Reading a nanobody interface on a FecR C-terminal domain

A leucine ends the target chain, at the tip of a short tail beside a strand surface of mixed acidic and hydrophobic residues. The target is the C-terminal domain of a bacterial FecR domain-containing protein, and the binder is a 118-residue nanobody. All structures and binding outcomes here are computational estimates, and none has been measured.

Target: MEYISWKDGYMQLNKATLTDVLKKIGRYYNIEFNYDAALNLQDQTCSGKLFLSDNLNDVLESFSKMTFLEYITMNDGVIYIDRPGKL

Starting nanobody: QVQLQESGGGLVQAGGSLRLSCAASGTISGLIKMGWYRQAPGKEREFVATINNRGNTDYADSVKGRFTISRDNAKNTVYLQMNSLKPEDTAVYYCAVKVFNGRPKVYWGQGTQVTVSS

Numbering runs sequentially along each chain rather than by an antibody scheme. Mutations are always in the nanobody, and the partners they contact are in the target, whose terminal leucine is L87. Each mutant is built on, and compared with, the best design so far.

What does D58->N do? In CDR2, D58 lies against target G85 and hydrogen bonds to its backbone.

Result: Predicted binding is improved, and N58 is kept. It still touches G85 but loses the hydrogen bond. Removing a negative charge near the target's acidic E70 may be what helps.

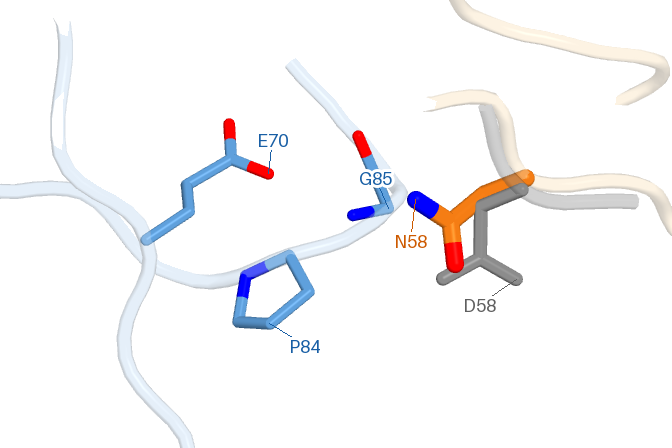
D58->N beside E70, P84 and G85, with the old side chain gray, the new one orange and target residues blue. In every panel, a dashed line is a polar contact in that particular model; the discussion ignores those that don't recur across predictions.

How does N53->V/F100->R fare? N53 in CDR2 only grazes target I72, while F100 in CDR3 rests on N34 and Y80.

Result: The pair gives a predicted gain and is carried forward. V53 settles against I72, R100 hydrogen bonds to N34 while retaining Y80, and nanobody P104 now reaches Y80 too. Valine suits a hydrophobic neighbor, and arginine combines a long stem with a polar tip, so either could contribute.

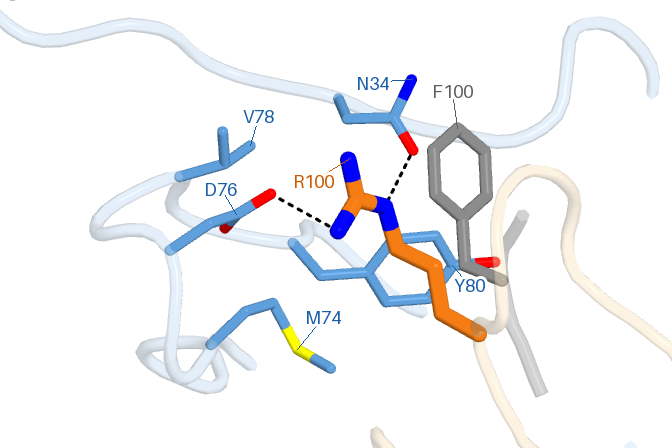
F100->R with target N34, M74, D76, V78 and Y80.

What follows from V106->I, at a CDR3 position that touches target L87?

Result: Predicted binding is essentially unchanged, so V106 stays. Isoleucine meets the same leucine, and its extra carbon apparently adds little.

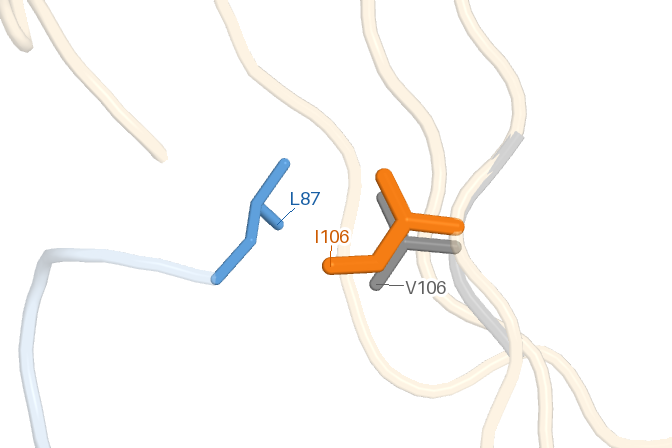
V106->I next to target L87.

What is the effect of G30->H? This CDR1 glycine makes only glancing contact with target M74.

Result: Predicted affinity is lower, and the mutation is dropped. H30 reaches M74, N75 and D76, but nanobody N52 loses I72. The added bulk may shift the neighboring loops, costing more than the new contacts supply.

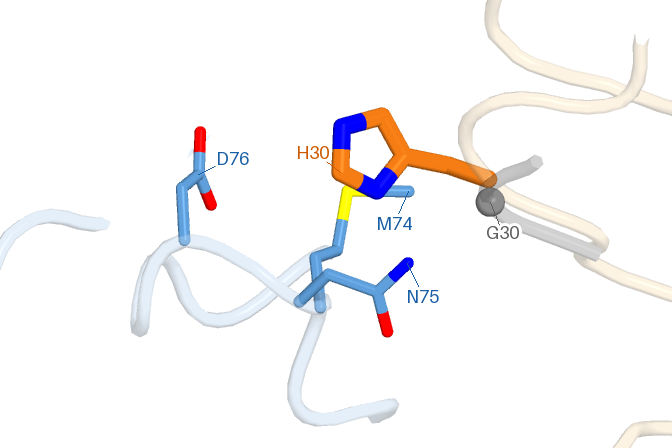
G30->H with target M74, N75 and D76.

What happens with R54->G/R100->K? R54 in CDR2 forms a salt bridge with target E61, hydrogen bonds to Y71, and lies against Y71 and I72. R100 contacts N34 and Y80.

Result: This is a predicted loss, and both arginines stay. G54 has no stable partner, K100 keeps Y80 without the N34 hydrogen bond, and nanobody V53 leaves I72. Both mutations remove polar contacts, so either may be responsible.

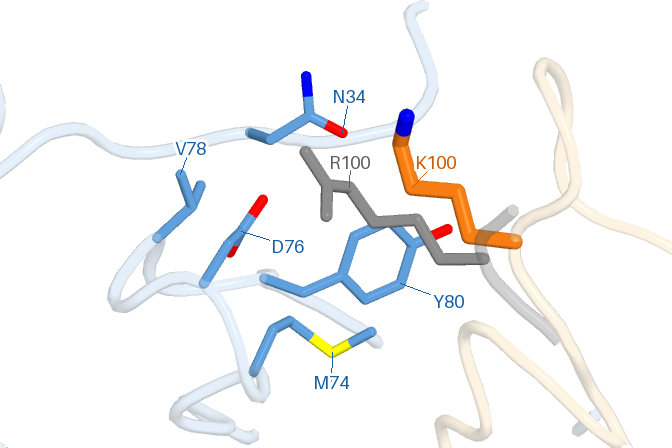
R100->K near target N34, M74, D76, V78 and Y80.

How does K33->R/V53->W/N58->Y/R100->P compare? K33 in CDR1 pairs with target D82, hydrogen bonds to the backbone of R83, G85 and K86, and touches L87. V53 meets I72, N58 now bonds to E70 and rests on P84 and G85, and R100 contacts N34 and Y80.

Result: The set is predicted to destabilize the complex greatly and is discarded. R33 adds a salt bridge to E70 but loses the K86 bond, and W53 still meets I72. Y58 and P100 give up the hydrogen bonds to E70 and N34. Those lost bonds may outweigh the added charge pair.

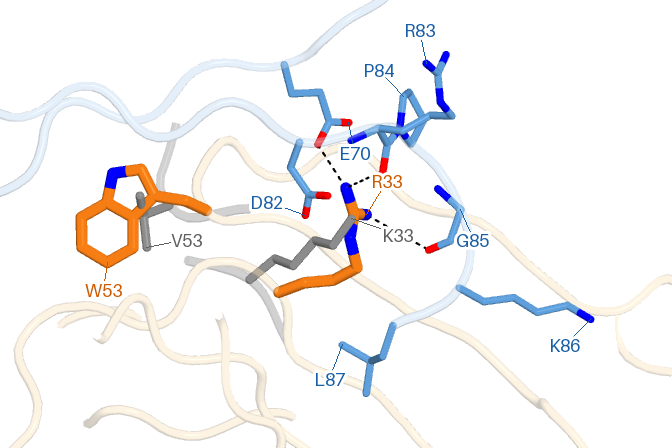
K33->R and V53->W, with target E70, D82 and the R83 to L87 tail.

What about K33->M/N52->R/V53->I/R100->F? K33 holds target D82 and the tail, N52 in CDR2 bonds to E70, N52 and V53 both touch I72, and R100 contacts N34 and Y80.

Result: Predicted binding is sharply reduced, and no reliable complex emerges, so nothing is kept. Methionine cannot reproduce lysine's salt bridge or hydrogen bonds, though the other mutations may also matter.

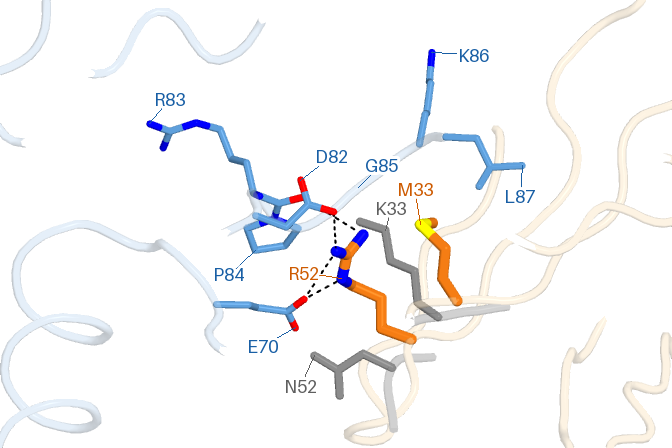
K33->M and N52->R, with target E70, D82 and the tail.

Where does K33->G/A96->L lead? K33 engages target D82 and the tail, while A96, at the base of CDR3, just brushes L87.

Result: A large predicted loss rules it out, and the nanobody's placement becomes uncertain. Glycine removes the whole lysine side chain, while leucine may crowd the end of the tail.

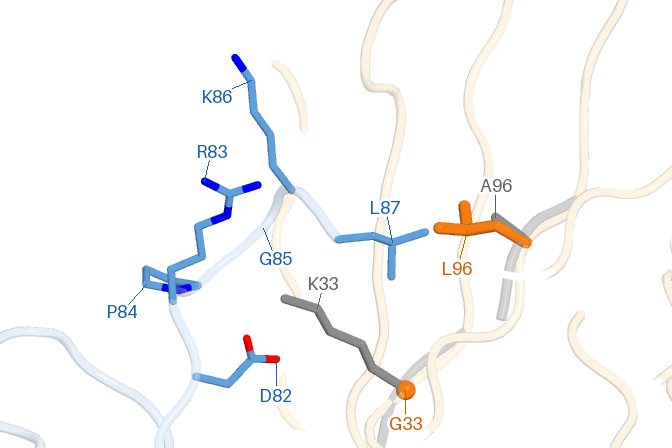
K33->G and A96->L overlaid on the earlier pose, with target D82 through L87.

What does T50->H/K98->V do? T50 in CDR2 bonds to the target's G85 backbone and touches G85 and L87. K98 in CDR3 forms a salt bridge with D82 and also touches L87.

Result: Predicted affinity is far lower, with no dependable binding geometry, and neither is adopted. Valine cannot pair with D82, and histidine may be too bulky so close to the tail.

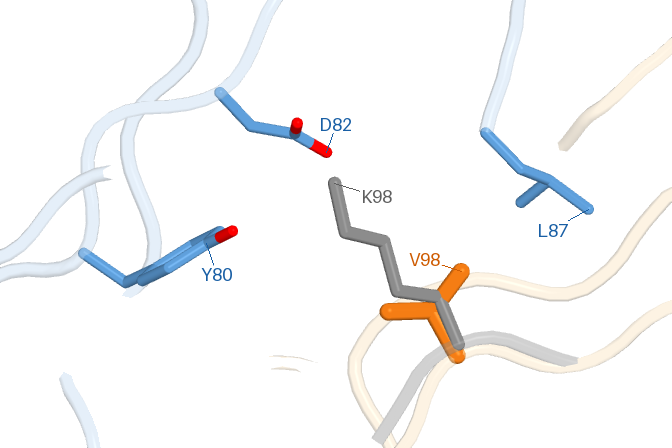
K98->V overlaid on the earlier pose, with target Y80, D82 and L87.

How does I32->M fare? This CDR1 isoleucine sits against target M74 and Y80.

Result: Predicted binding falls steeply, so I32 stays. M32 retains Y80 but trades M74 for I72, while nanobody N52 and R54 lose I72 and F47 loses G85. Both side chains are hydrophobic, which suggests that isoleucine's compact, branched shape helps seat the surrounding residues.

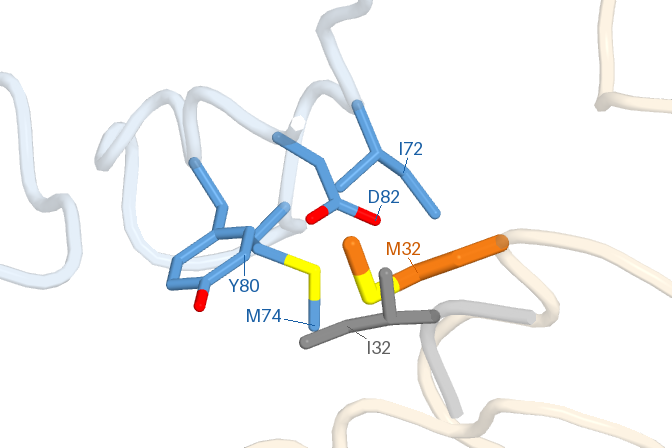
I32->M among target I72, M74, Y80 and D82.

What comes of L31->Q/K98->Y? L31 in CDR1 hardly reaches target I72, and K98 contacts D82 and L87.

Result: The pair is predicted to destabilize the complex severely and is set aside. No trustworthy arrangement is found. Tyrosine removes a positive charge beside D82, a plausible cause, although it is not tested alone.

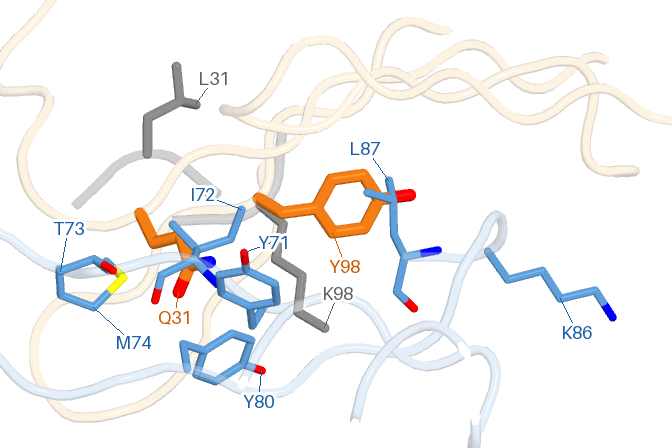
K98->Y and L31->Q overlaid on the earlier pose, with target Y71 through M74, Y80, K86 and L87.

What is the effect of L31->Q/N101->L/P104->T/V106->I? L31 grazes target I72. In CDR3, N101 has no stable partner, P104 rests on Y80, and V106 touches L87.

Result: Predicted affinity is higher, and this becomes the best design so far. T104 hydrogen bonds to target D36, and nanobody K98 and R100 both gain salt bridges to that aspartate. I106 keeps L87, while Q31 and L101 make no lasting contact. Replacing proline may let CDR3 gather around D36, but no mutant isolates this. The tolerance of Q31 here also points to K98->Y as the previous mutant's problem.

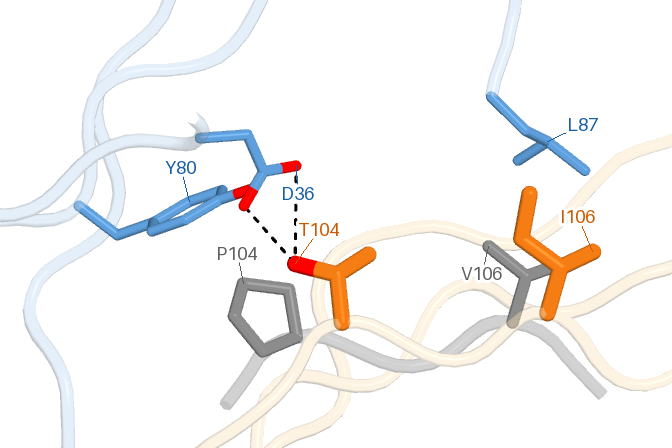
P104->T and V106->I with target D36, Y80 and L87.

How does S29->R/K33->L/N58->I/K98->S compare? S29 in CDR1 skims target N75, K33 holds D82 and the tail, and N58 contacts E70, P84 and G85. K98 now bridges D36 and D82 and touches Y80 and L87.

Result: Predicted binding is much reduced, with no convincing complex, and the set is rejected. Removing both lysines probably leaves D82 without a compensating charge.

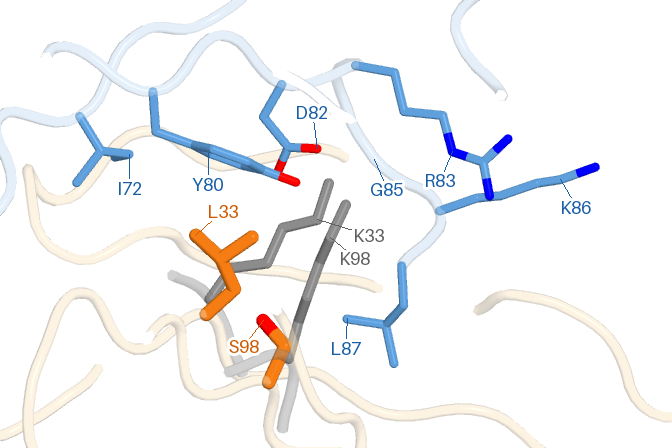
K33->L and K98->S overlaid on the earlier pose, with target I72, Y80, D82 and tail residues.

What happens with R100->F/I106->V, which restores two starting residues? R100 bonds to target N34, pairs with D36 and lies on Y80, while I106 touches L87.

Result: The predicted loss is large, and neither is retained. F100 touches N34, Y35, D36 and Y80 but forms no hydrogen bond or salt bridge, and V106 keeps L87. Since valine and isoleucine performed alike earlier, losing arginine's polar tip is the likelier cause.

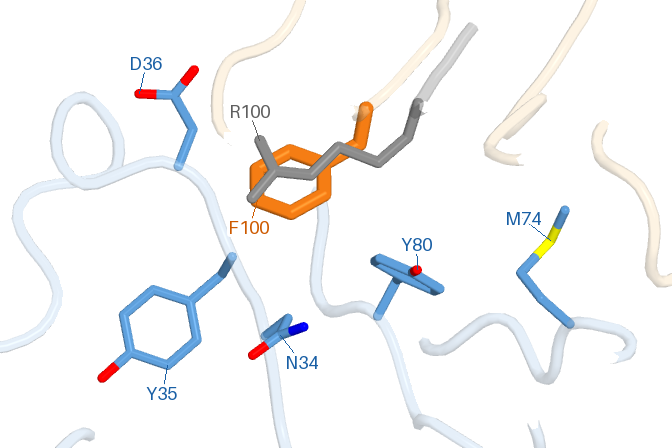
R100->F with target N34, Y35, D36, M74 and Y80.

What about K33->Y/N52->L/A96->V/R100->M? K33 binds target D82 and the tail, N52 contacts E70 and I72, A96 brushes L87, and R100 contacts N34, D36 and Y80.

Result: Predicted affinity drops far, the binding mode is unresolved, and the mutant is dropped. It strips partners from D82, E70 and D36 together, which added hydrophobic surface seems unable to offset.

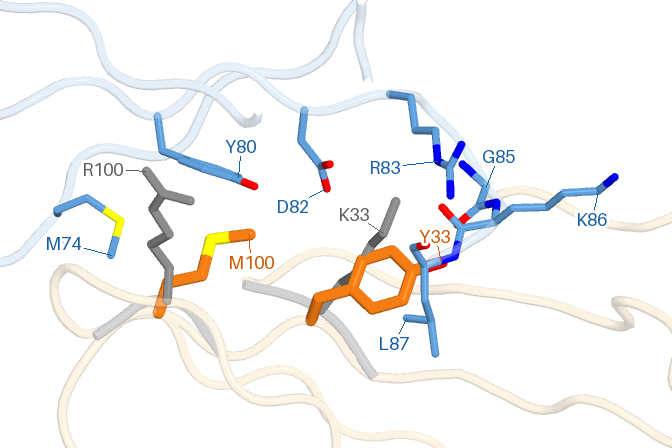
K33->Y and R100->M overlaid on the earlier pose, with target M74, Y80, D82 and tail residues.

Where does G30->L/R54->P/K98->R/I106->E lead? G30 grazes target M74, R54 contacts E61, Y71 and I72, K98 bridges D36 and D82, and I106 touches L87.

Result: It brings a heavy predicted loss and is not kept. The model cannot place the nanobody reliably. Proline cannot pair with E61, and glutamate puts a charge beside a leucine, so this says little about K98->R itself.

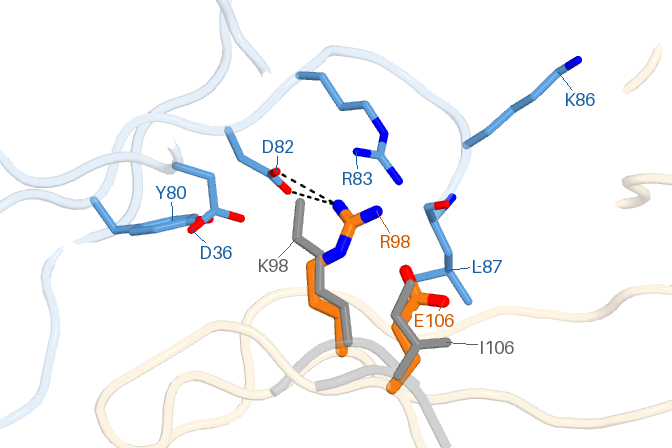
K98->R and I106->E with target D36, Y80, D82, R83, K86 and L87.

What does N58->Q/A96->L do? N58 bonds to target E70 and rests on P84 and G85, while A96 lightly touches L87.

Result: Predicted binding is greatly reduced, with no well-defined complex, and both are discarded. Each mutation enlarges a side chain next to the tail, so crowding is plausible, but there are no contacts to confirm it.

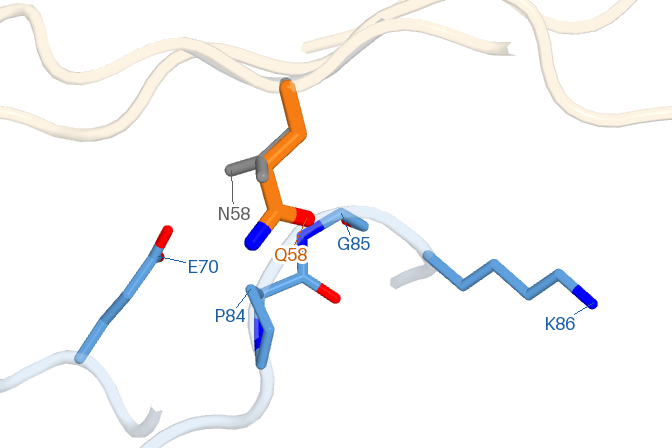
N58->Q overlaid on the earlier pose, with target E70, P84, G85 and K86.

How does K33->V fare? The lysine contacts target D82, L87 and the backbone of R83, G85 and K86.

Result: This mutation alone is predicted to destabilize the complex profoundly, leaving no credible docked structure, so K33 stays. Valine has neither the reach nor the charged amine to link D82 with the tail. That deficit may also underlie the earlier losses with uncharged residues here.

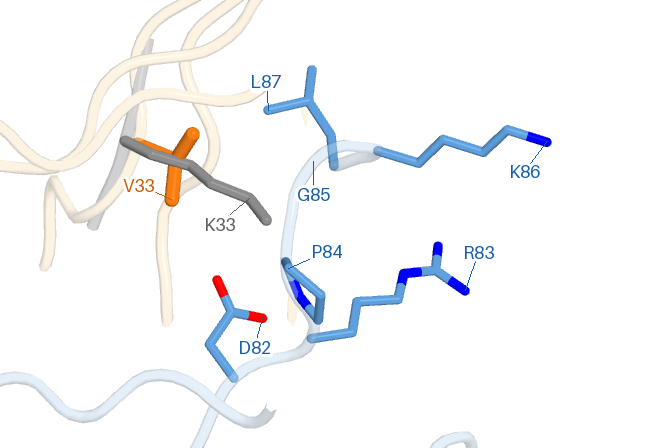
K33->V overlaid on the earlier pose, with target D82 through L87.

What follows from I32->M/N58->I/R100->L/T104->S? I32 now touches target I72, M74, Y80 and D82. N58 bonds to E70, R100 to N34 and D36, and T104 to D36.

Result: Predicted affinity is much lower, the geometry is uncertain, and the set is rejected. I32->M was already costly alone, and I58 and L100 cannot supply the old polar bonds. The effect of S104 cannot be separated out.

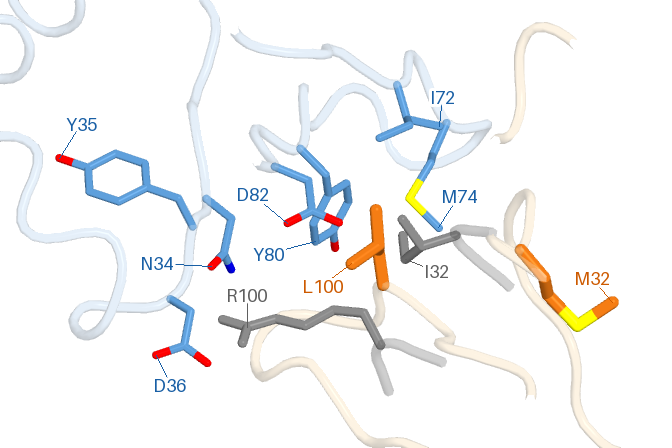
R100->L and I32->M with target N34, Y35, D36, I72, M74, Y80 and D82.

The best design overall carries L31->Q/N53->V/D58->N/F100->R/N101->L/P104->T/V106->I. Its predicted binding is far better than that of the starting nanobody, and its interface is modelled with confidence.

Final nanobody: QVQLQESGGGLVQAGGSLRLSCAASGTISGQIKMGWYRQAPGKEREFVATINVRGNTNYADSVKGRFTISRDNAKNTVYLQMNSLKPEDTAVYYCAVKVRLGRTKIYWGQGTQVTVSS

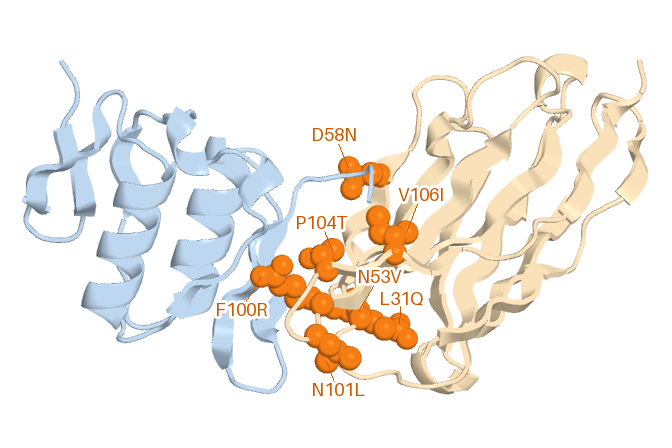
The whole final complex, with the target pale blue, the nanobody pale orange and side chains that differ from the start as orange spheres.

The predictions favor a binder that meets this target's acidic residues with positive charges and hydrogen bonds. Nanobody K33 is the clearest case, linking target D82 to the tail backbone. K98 bridges D82 and D36, while R100 and the hydroxyl of T104 also engage D36. R54 pairs with E61, and the neutral amides of N52 and N58 bond to E70, though several of these positions were changed only in combination.

Between the charges, the predictions favor compact hydrophobic side chains: nanobody I32 against target I72, M74 and Y80, V53 against I72, and isoleucine or valine at 106 against L87. Nanobody Y37, F47 and T50 cradle the tail. The changes to avoid are removing the positive charges, placing an acid at 58, replacing I32 with methionine, and adding bulk at 30 or, less certainly, at 50 and 96.